User: The target is the tail completion and sheath stabilizer protein.

Target sequence: MTLNQIVKELTTIGNAHEQINFVYFGDVWERLSNGEVTYPAMFMTLTGANVAAKEISYSFSLYFMDRMLMEETNETEVLSDMTQVAGDIVAQLRFPTDYSIVNWTLNQNLPVTFYTESDPDLLAGVKLDAILTVPFINNRCEVPSNYTY

Starting minibinder: GYDYLVRLEKPYYELIIFDEDDDPVAVLLTLKSGRASQIIENLPPGTYRIYVEFFGNEEILEKYGKDSDYTVTITRLN

Folding the sequences together gives this model.
């Protein structure tokens, strides 16, 4: 899989989840500041990549967030709900429905961070640090595709 | 082998360098800043292939412009 195919498949997985109303790849703060977001939301940002023999690993931060009530009375409930959504997504990343397309390996231990934000919105959520490792063999380098985005 | 400084300029591009055995020896990712660099240490003499691709979305294309005028610079350091 190329990086573009990885991002497309992550987006597909996020959009297929019944609880996720918005999926975005890019800068999280820029999107929250400059566009409308429907909640619960899944954000994806790429934080790095590493090479090894016949493999490339891509590091993603996956954010799952929802609005809190005014006065923040439901913070624990939002965090619990977002933890469940994140767990559902992790399960899909480990056991993809189409192994003929998806050939990544997910890191066994995903660091999890809980967070709350009060600006620009009252948000609570879960951040996962996912590393997707893909094999890189001759066929990908010989047949680059033009992407129509 | 020699040391090389590799630079990639244009937001949301990936550059991968492969050796003759198709092993990736470097990967660079540009994000919002549009600049990435890496030093490849002690690179053996040989033939290498460079792969460059945009990995952004339609919104990013509209924001950062149109056609993909990226810049790749490779400088031997020693």
């Amino acid at each position: 899989m190329t990086l573009n195919q990885i991002v497309k498949e992550l987006t597909t997985i996020g959009n297929a989840h019944e609880q996720i109303n918005f999926v975005y790849f890019g800068d999280v703060w820029e999107r929250l500041s400059n566009g409308e977001v429907t909640y619960p939301a899944m954000f994806m940002t790429l934080t790095g990549a590493n090479v090894a023999a016949k493999e490339i690993s891509y590091s993603f931060s996956l954010y799952f967030m929802d609005r809190m009530l005014m006065e923040e009375t439901n913070e624990t409930e939002v965090l619990s709900d977002m933890t469940q959504v994140a767990g559902d997504i992790v399960a899909q990343l480990r056991f993809p429905t189409d192994y003929s397309i998806v050939n990544w390996t997910l890191n066994q231990n995903l660091p999890v961070t809980f967070y709350t934000e009060s600006d620009p919105d009252l948000l609570a959520g879960v951040k996962l640090d996912a590393i997707l490792t893909v094999p890189f063999i001759n066929n990908r380098c010989e047949v680059p595709s033009n992407y129509t985005y | 082998g020699y040391d090389y400084l590799v630079r990639l300029e244009k937001p949301y591009y990936e550059l991968i360098i492969f050796d003759e055995d198709d092993d990736p020896v470097a990967v660079l990712l540009t994000l919002k800043s549009g600049r990435a660099s890496q030093i490849i240490e002690n690179l053996p003499p040989g033939t290498y292939r460079i792969y460059v691709e945009f990995f952004g979305n339609e919104e990013i294309l509209e924001k950062y412009g149109k056609d993909s005028d990226y810049t790749v610079t490779i400088t031997r350091l020693n």

All structures and binding effects here are computed predictions, not measurements.

If D23L+P24V is the only change to the binder, does binding stay the same?

Expert: No, it is predicted to decrease. In this binder loop, L23 still touches target K54 but cannot make aspartate's salt bridge or hydrogen bond. V24 keeps proline's contacts with target V51 and I56 and adds F136. Losing the polar links or proline's rigidity could be responsible.

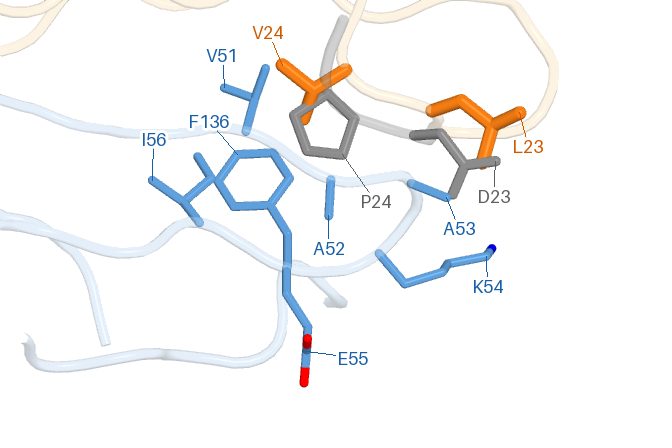
D23L+P24V near target V51, K54, I56 and F136, with old side chains gray, new ones orange and target residues blue. Dashes in these pictures mark polar contacts in a single prediction; the text follows the consensus of the predictions, so the two can differ.

User: Is I50R bad news for binding?

Expert: No, it is very good news in the prediction. On the binder's fifth strand, I50 has no steady partner, whereas R50 lies against target Y147 and hydrogen-bonds to it. A long side chain with a polar tip probably suits that tyrosine. This becomes the best design so far.

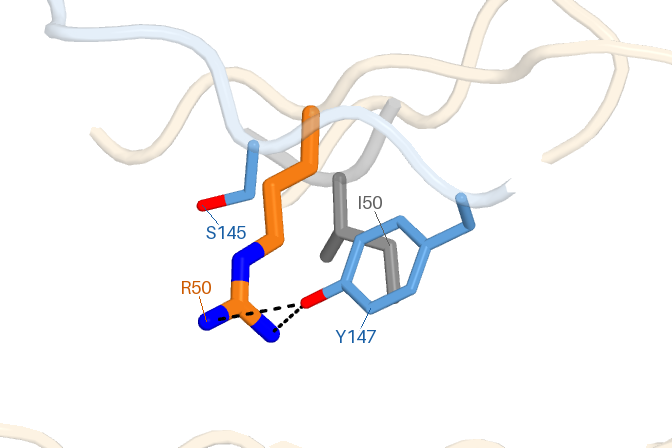
I50R near target S145 and Y147.

User: Is adding L29V+R49F enhancing, neutral or detrimental for affinity?

Expert: Enhancing, as modelled, and both edits carry forward. On the third strand, the smaller V29 keeps target L46 but lets go of G48 and A49. On the fifth, F49 trades arginine's hydrogen bond to target N138 for packing against N146. This variant alone cannot divide the credit.

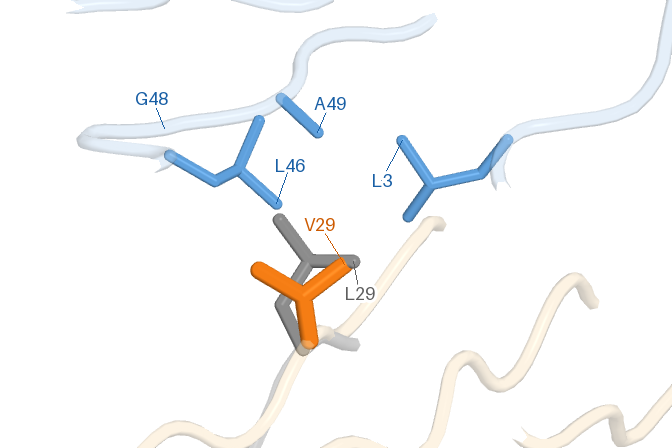
L29V near target L46, G48 and A49.

User: Is L31N expected to increase affinity?

Expert: Yes, an increase is expected, and it joins the best design so far. This loop position gives up its contact with target L46, while binder V29 gains one with target G48. Removing the leucine may let the neighboring strand settle closer.

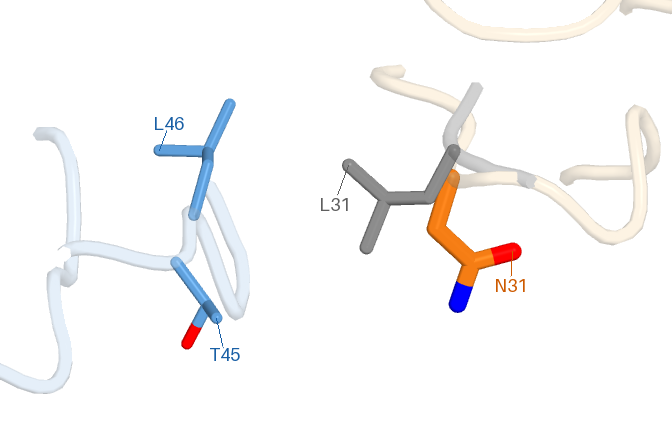
L31N near target T45 and L46.

User: What is the effect of R50I+N57D?

Expert: Negative, by prediction. I50 still rests against target Y147, as R50 does in the best design so far, but loop residue D57 loses asparagine's hydrogen bond to the target F25 backbone. Aspartate lacks the donor amide, which may matter, though either edit could contribute.

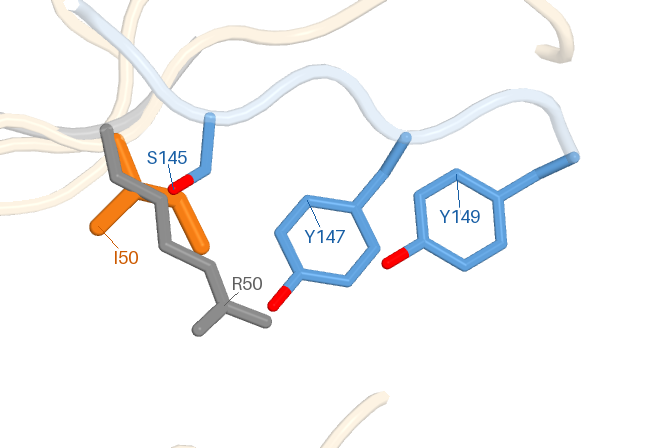
R50I near target S145, Y147 and Y149.

User: With P11A as the only difference from the best design so far, does binding stay the same?

Expert: Yes, it is predicted to stay about the same. Neither side chain makes steady contact with the target from this loop, and P11 stays.

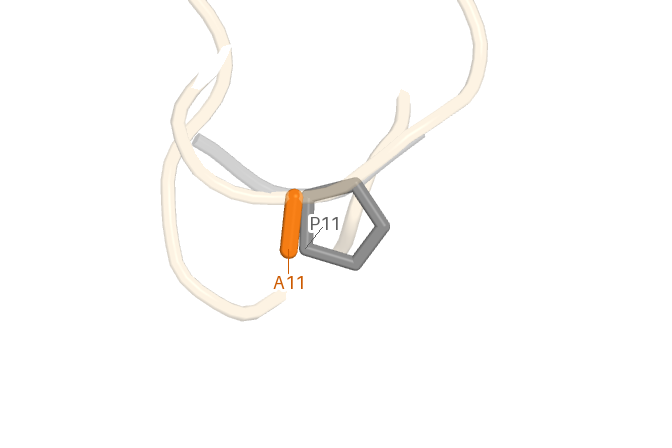
P11A, with no target residue close enough to draw.

User: Is V29L bad news?

Expert: Yes, predicted binding falls. Both side chains now reach target L46, G48 and A49, but with leucine, binder Y12 loses target F25 and binder V27 loses target I56. This reversal supports valine in its own right, perhaps because it lets nearby residues approach the target.

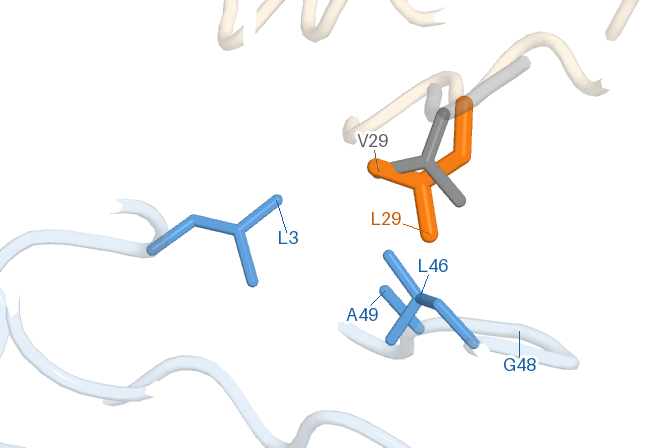
V29L near target L46, G48 and A49.

User: How does V27F classify: enhancing, neutral or detrimental?

Expert: Strongly detrimental in the prediction, with no reliable bound arrangement. V27, on the third strand, nestles against target A49, N50, V51 and I56, where an aromatic ring is probably too bulky.

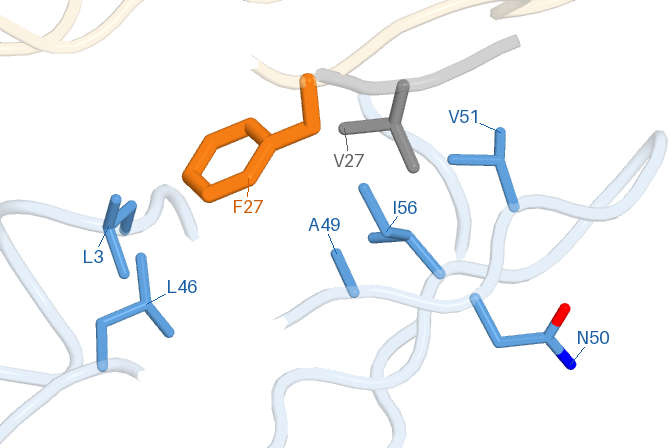
V27F near target A49, N50, V51 and I56.

User: Is R50W+E59I expected to raise affinity?

Expert: No, a large decrease is expected, and the binder cannot be placed with confidence. Before the edits, R50 lies against target Y147, and helix residue E59 hydrogen-bonds to target Y24. Isoleucine cannot make that bond and tryptophan may fit poorly, but their effects are not separated.

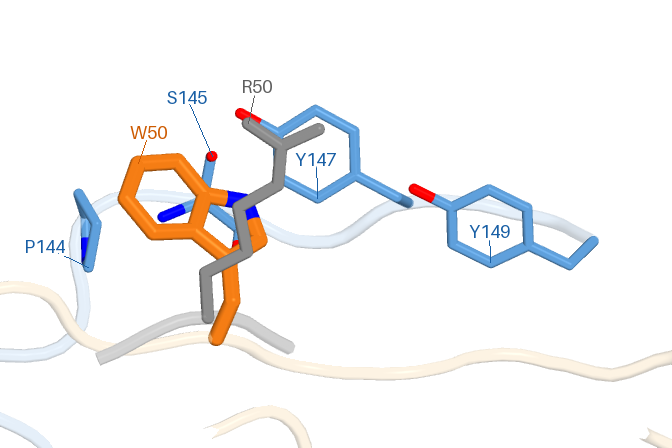
R50W laid onto the earlier design's pose, near target S145, Y147 and Y149.

User: What does F18Y+D23N do to binding?

Expert: Neutral, as computed, so neither edit is kept. On the second strand, Y18 retains target F136 and N138, adds a hydrogen bond to N138 and reaches R140. N23 loses the salt bridge and hydrogen bond to target K54. A gain and a loss may cancel.

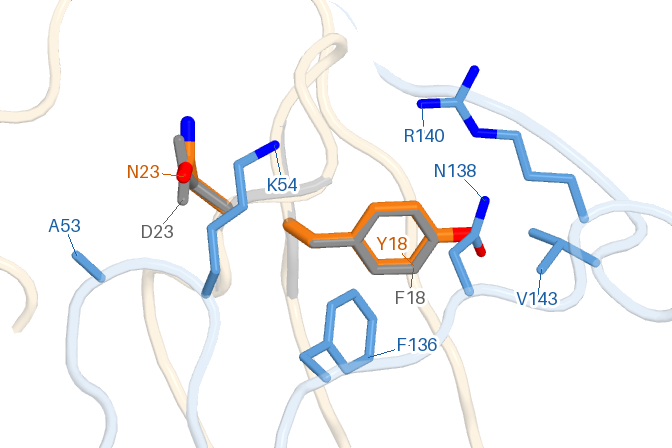
F18Y+D23N near target K54, F136, N138 and R140.

User: Does binding stay the same with A26Q+Y48I?

Expert: No, it is predicted to drop sharply, leaving no trustworthy complex. A26, on the third strand, only grazes target V51. Y48, on the fifth, pairs backbone to backbone with target Y147 and leans on Y149. Crowding by glutamine or loss of the ring could explain the drop.

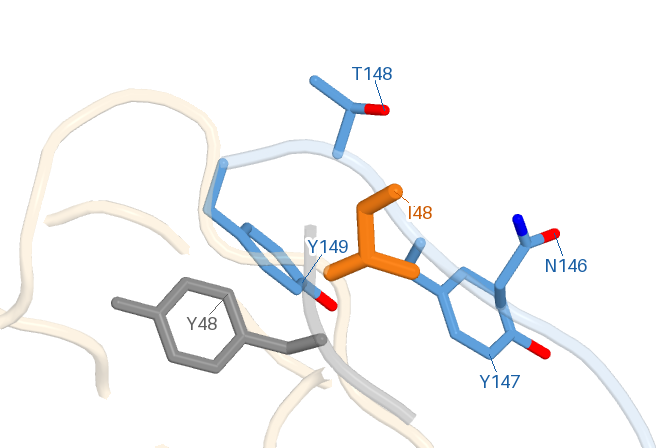
Y48I laid onto the earlier design's pose, near target Y147 and Y149.

User: Is A26S bad news for the binder?

Expert: Yes, modelled binding weakens. Serine brushes target V51 just as alanine does, so the local contact explains little. Hydrogen bonds appear elsewhere, but binder D21 and D23 lose theirs to target K54, suggesting a disturbed loop.

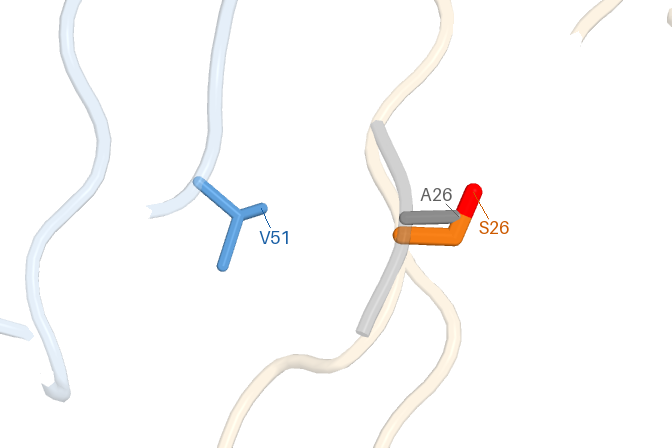
A26S near target V51.

User: Is F49L enhancing, neutral or detrimental?

Expert: Neutral in the prediction, so F49 stays. Leucine meets target P144 in place of V143 and N146, suggesting that either hydrophobic side chain can find a place along this stretch.

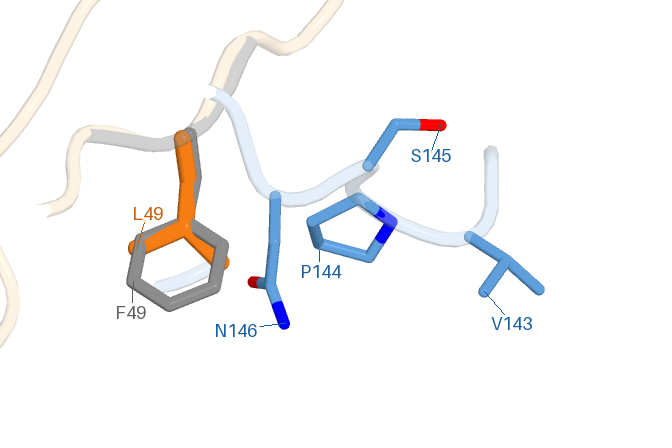
F49L near target V143, P144 and N146.

User: Is K32P+F49R expected to increase affinity?

Expert: No, a decrease is expected. Proline removes the salt bridge between binder loop residue K32 and target D27, while R49 keeps target N146 but loses V143. Binder Y64 also loses its hydrogen bond to target E30. Either edit could be at fault.

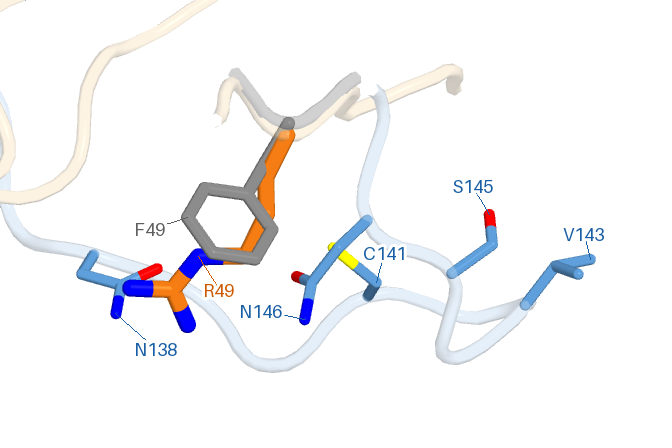
F49R near target V143 and N146.

User: What is the effect of F18M?

Expert: Negative, as modelled. Methionine keeps target F136 but loses N138, and the hydrogen bonds from binder D21 and D23 to target K54 disappear. A rigid ring probably supports this region better than a flexible chain.

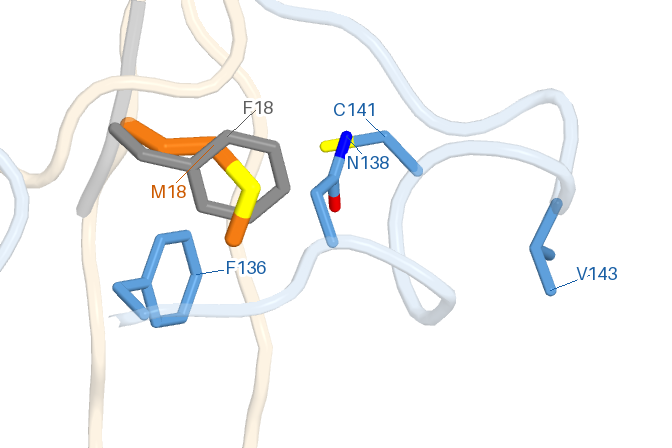
F18M near target F136 and N138.

User: If G46F is the only change, does binding remain the same?

Expert: Yes, predicted binding is about the same, so G46 stays. On the fifth strand, glycine's backbone hydrogen bond with target Y149 gives way to glancing contacts with Y147, T148 and Y149. A new hydrogen bond from binder T47 to target T148 may compensate.

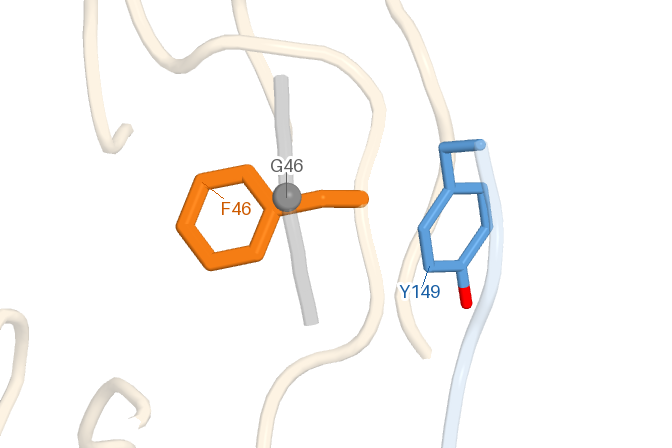
G46F near target Y149.

User: Is E14I bad news for binding?

Expert: Yes, according to the prediction. On the second strand, isoleucine preserves the packing against target L3 and Y58 but cannot make glutamate's hydrogen bond to Y58. Binder Y12, V27 and V29 also lose contacts, so hydrophobic bulk alone seems insufficient here.

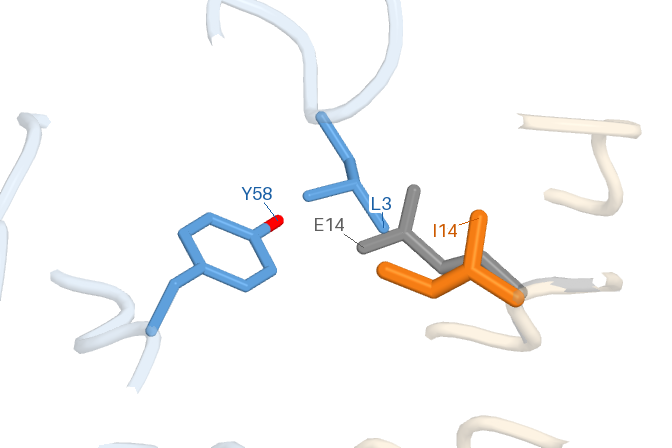
E14I near target L3 and Y58.

User: Is P24R+F55I enhancing, neutral or detrimental?

Expert: Severely detrimental, as computed, with no dependable binding mode. In the best design so far, P24 sits against target V51, I56 and F136, and F55 against target L3, F25 and L46. Both loops thus face hydrophobic patches. Adding charge to one or removing the ring from the other could be costly.

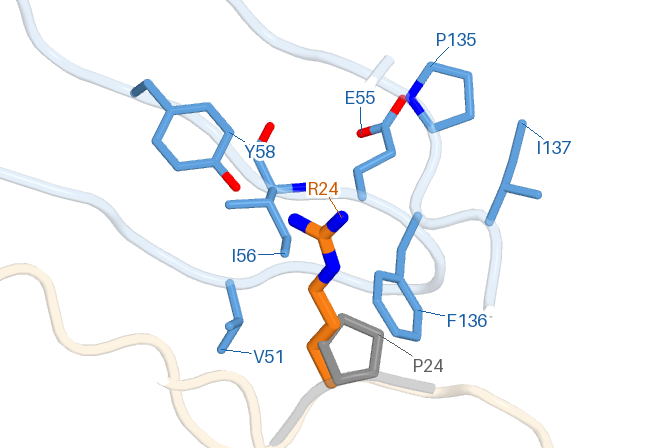
P24R laid onto the earlier design's pose, near target V51, I56 and F136.

User: Which design is best overall?

Expert: The one carrying L29V+L31N+R49F+I50R, which is predicted to bind far better than the start.

Its sequence: GYDYLVRLEKPYYELIIFDEDDDPVAVLVTNKSGRASQIIENLPPGTYFRYVEFFGNEEILEKYGKDSDYTVTITRLN

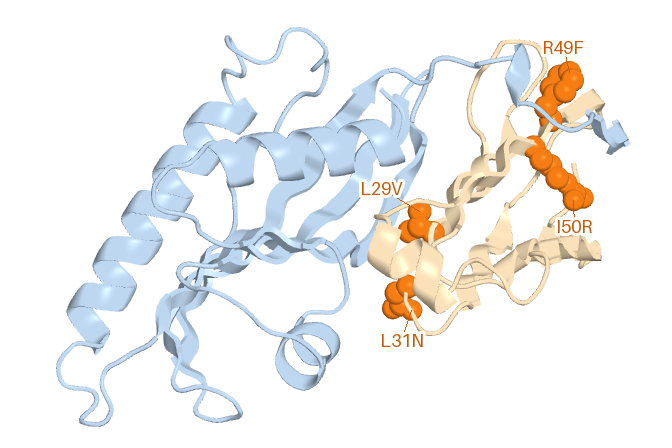
The whole final complex, with the target pale blue, the binder pale orange and side chains that differ from the start as orange spheres.

User: What does this target want from a binder?

Expert: The predictions favor a strand paired with the target's C-terminal Y147 and Y149, carrying arginine at binder position 50 and accepting phenylalanine or leucine at 49. They favor compact valines at 27 and 29, alanine over serine at 26, and asparagine over leucine at 31. The binder's second strand does well with a ring at 18 against target F136, and with E14 hydrogen-bonding to target Y58.

Paired edits suggest, less firmly, keeping the packing of binder P24, Y48 and F55, and the polar links from binder D23, K32, N57 and E59 to target K54, D27, F25 and Y24, respectively. The predictions discourage extra bulk at binder positions 27 and 29, a flexible chain at 18, and hydrophobic replacements for side chains that hydrogen-bond to the target.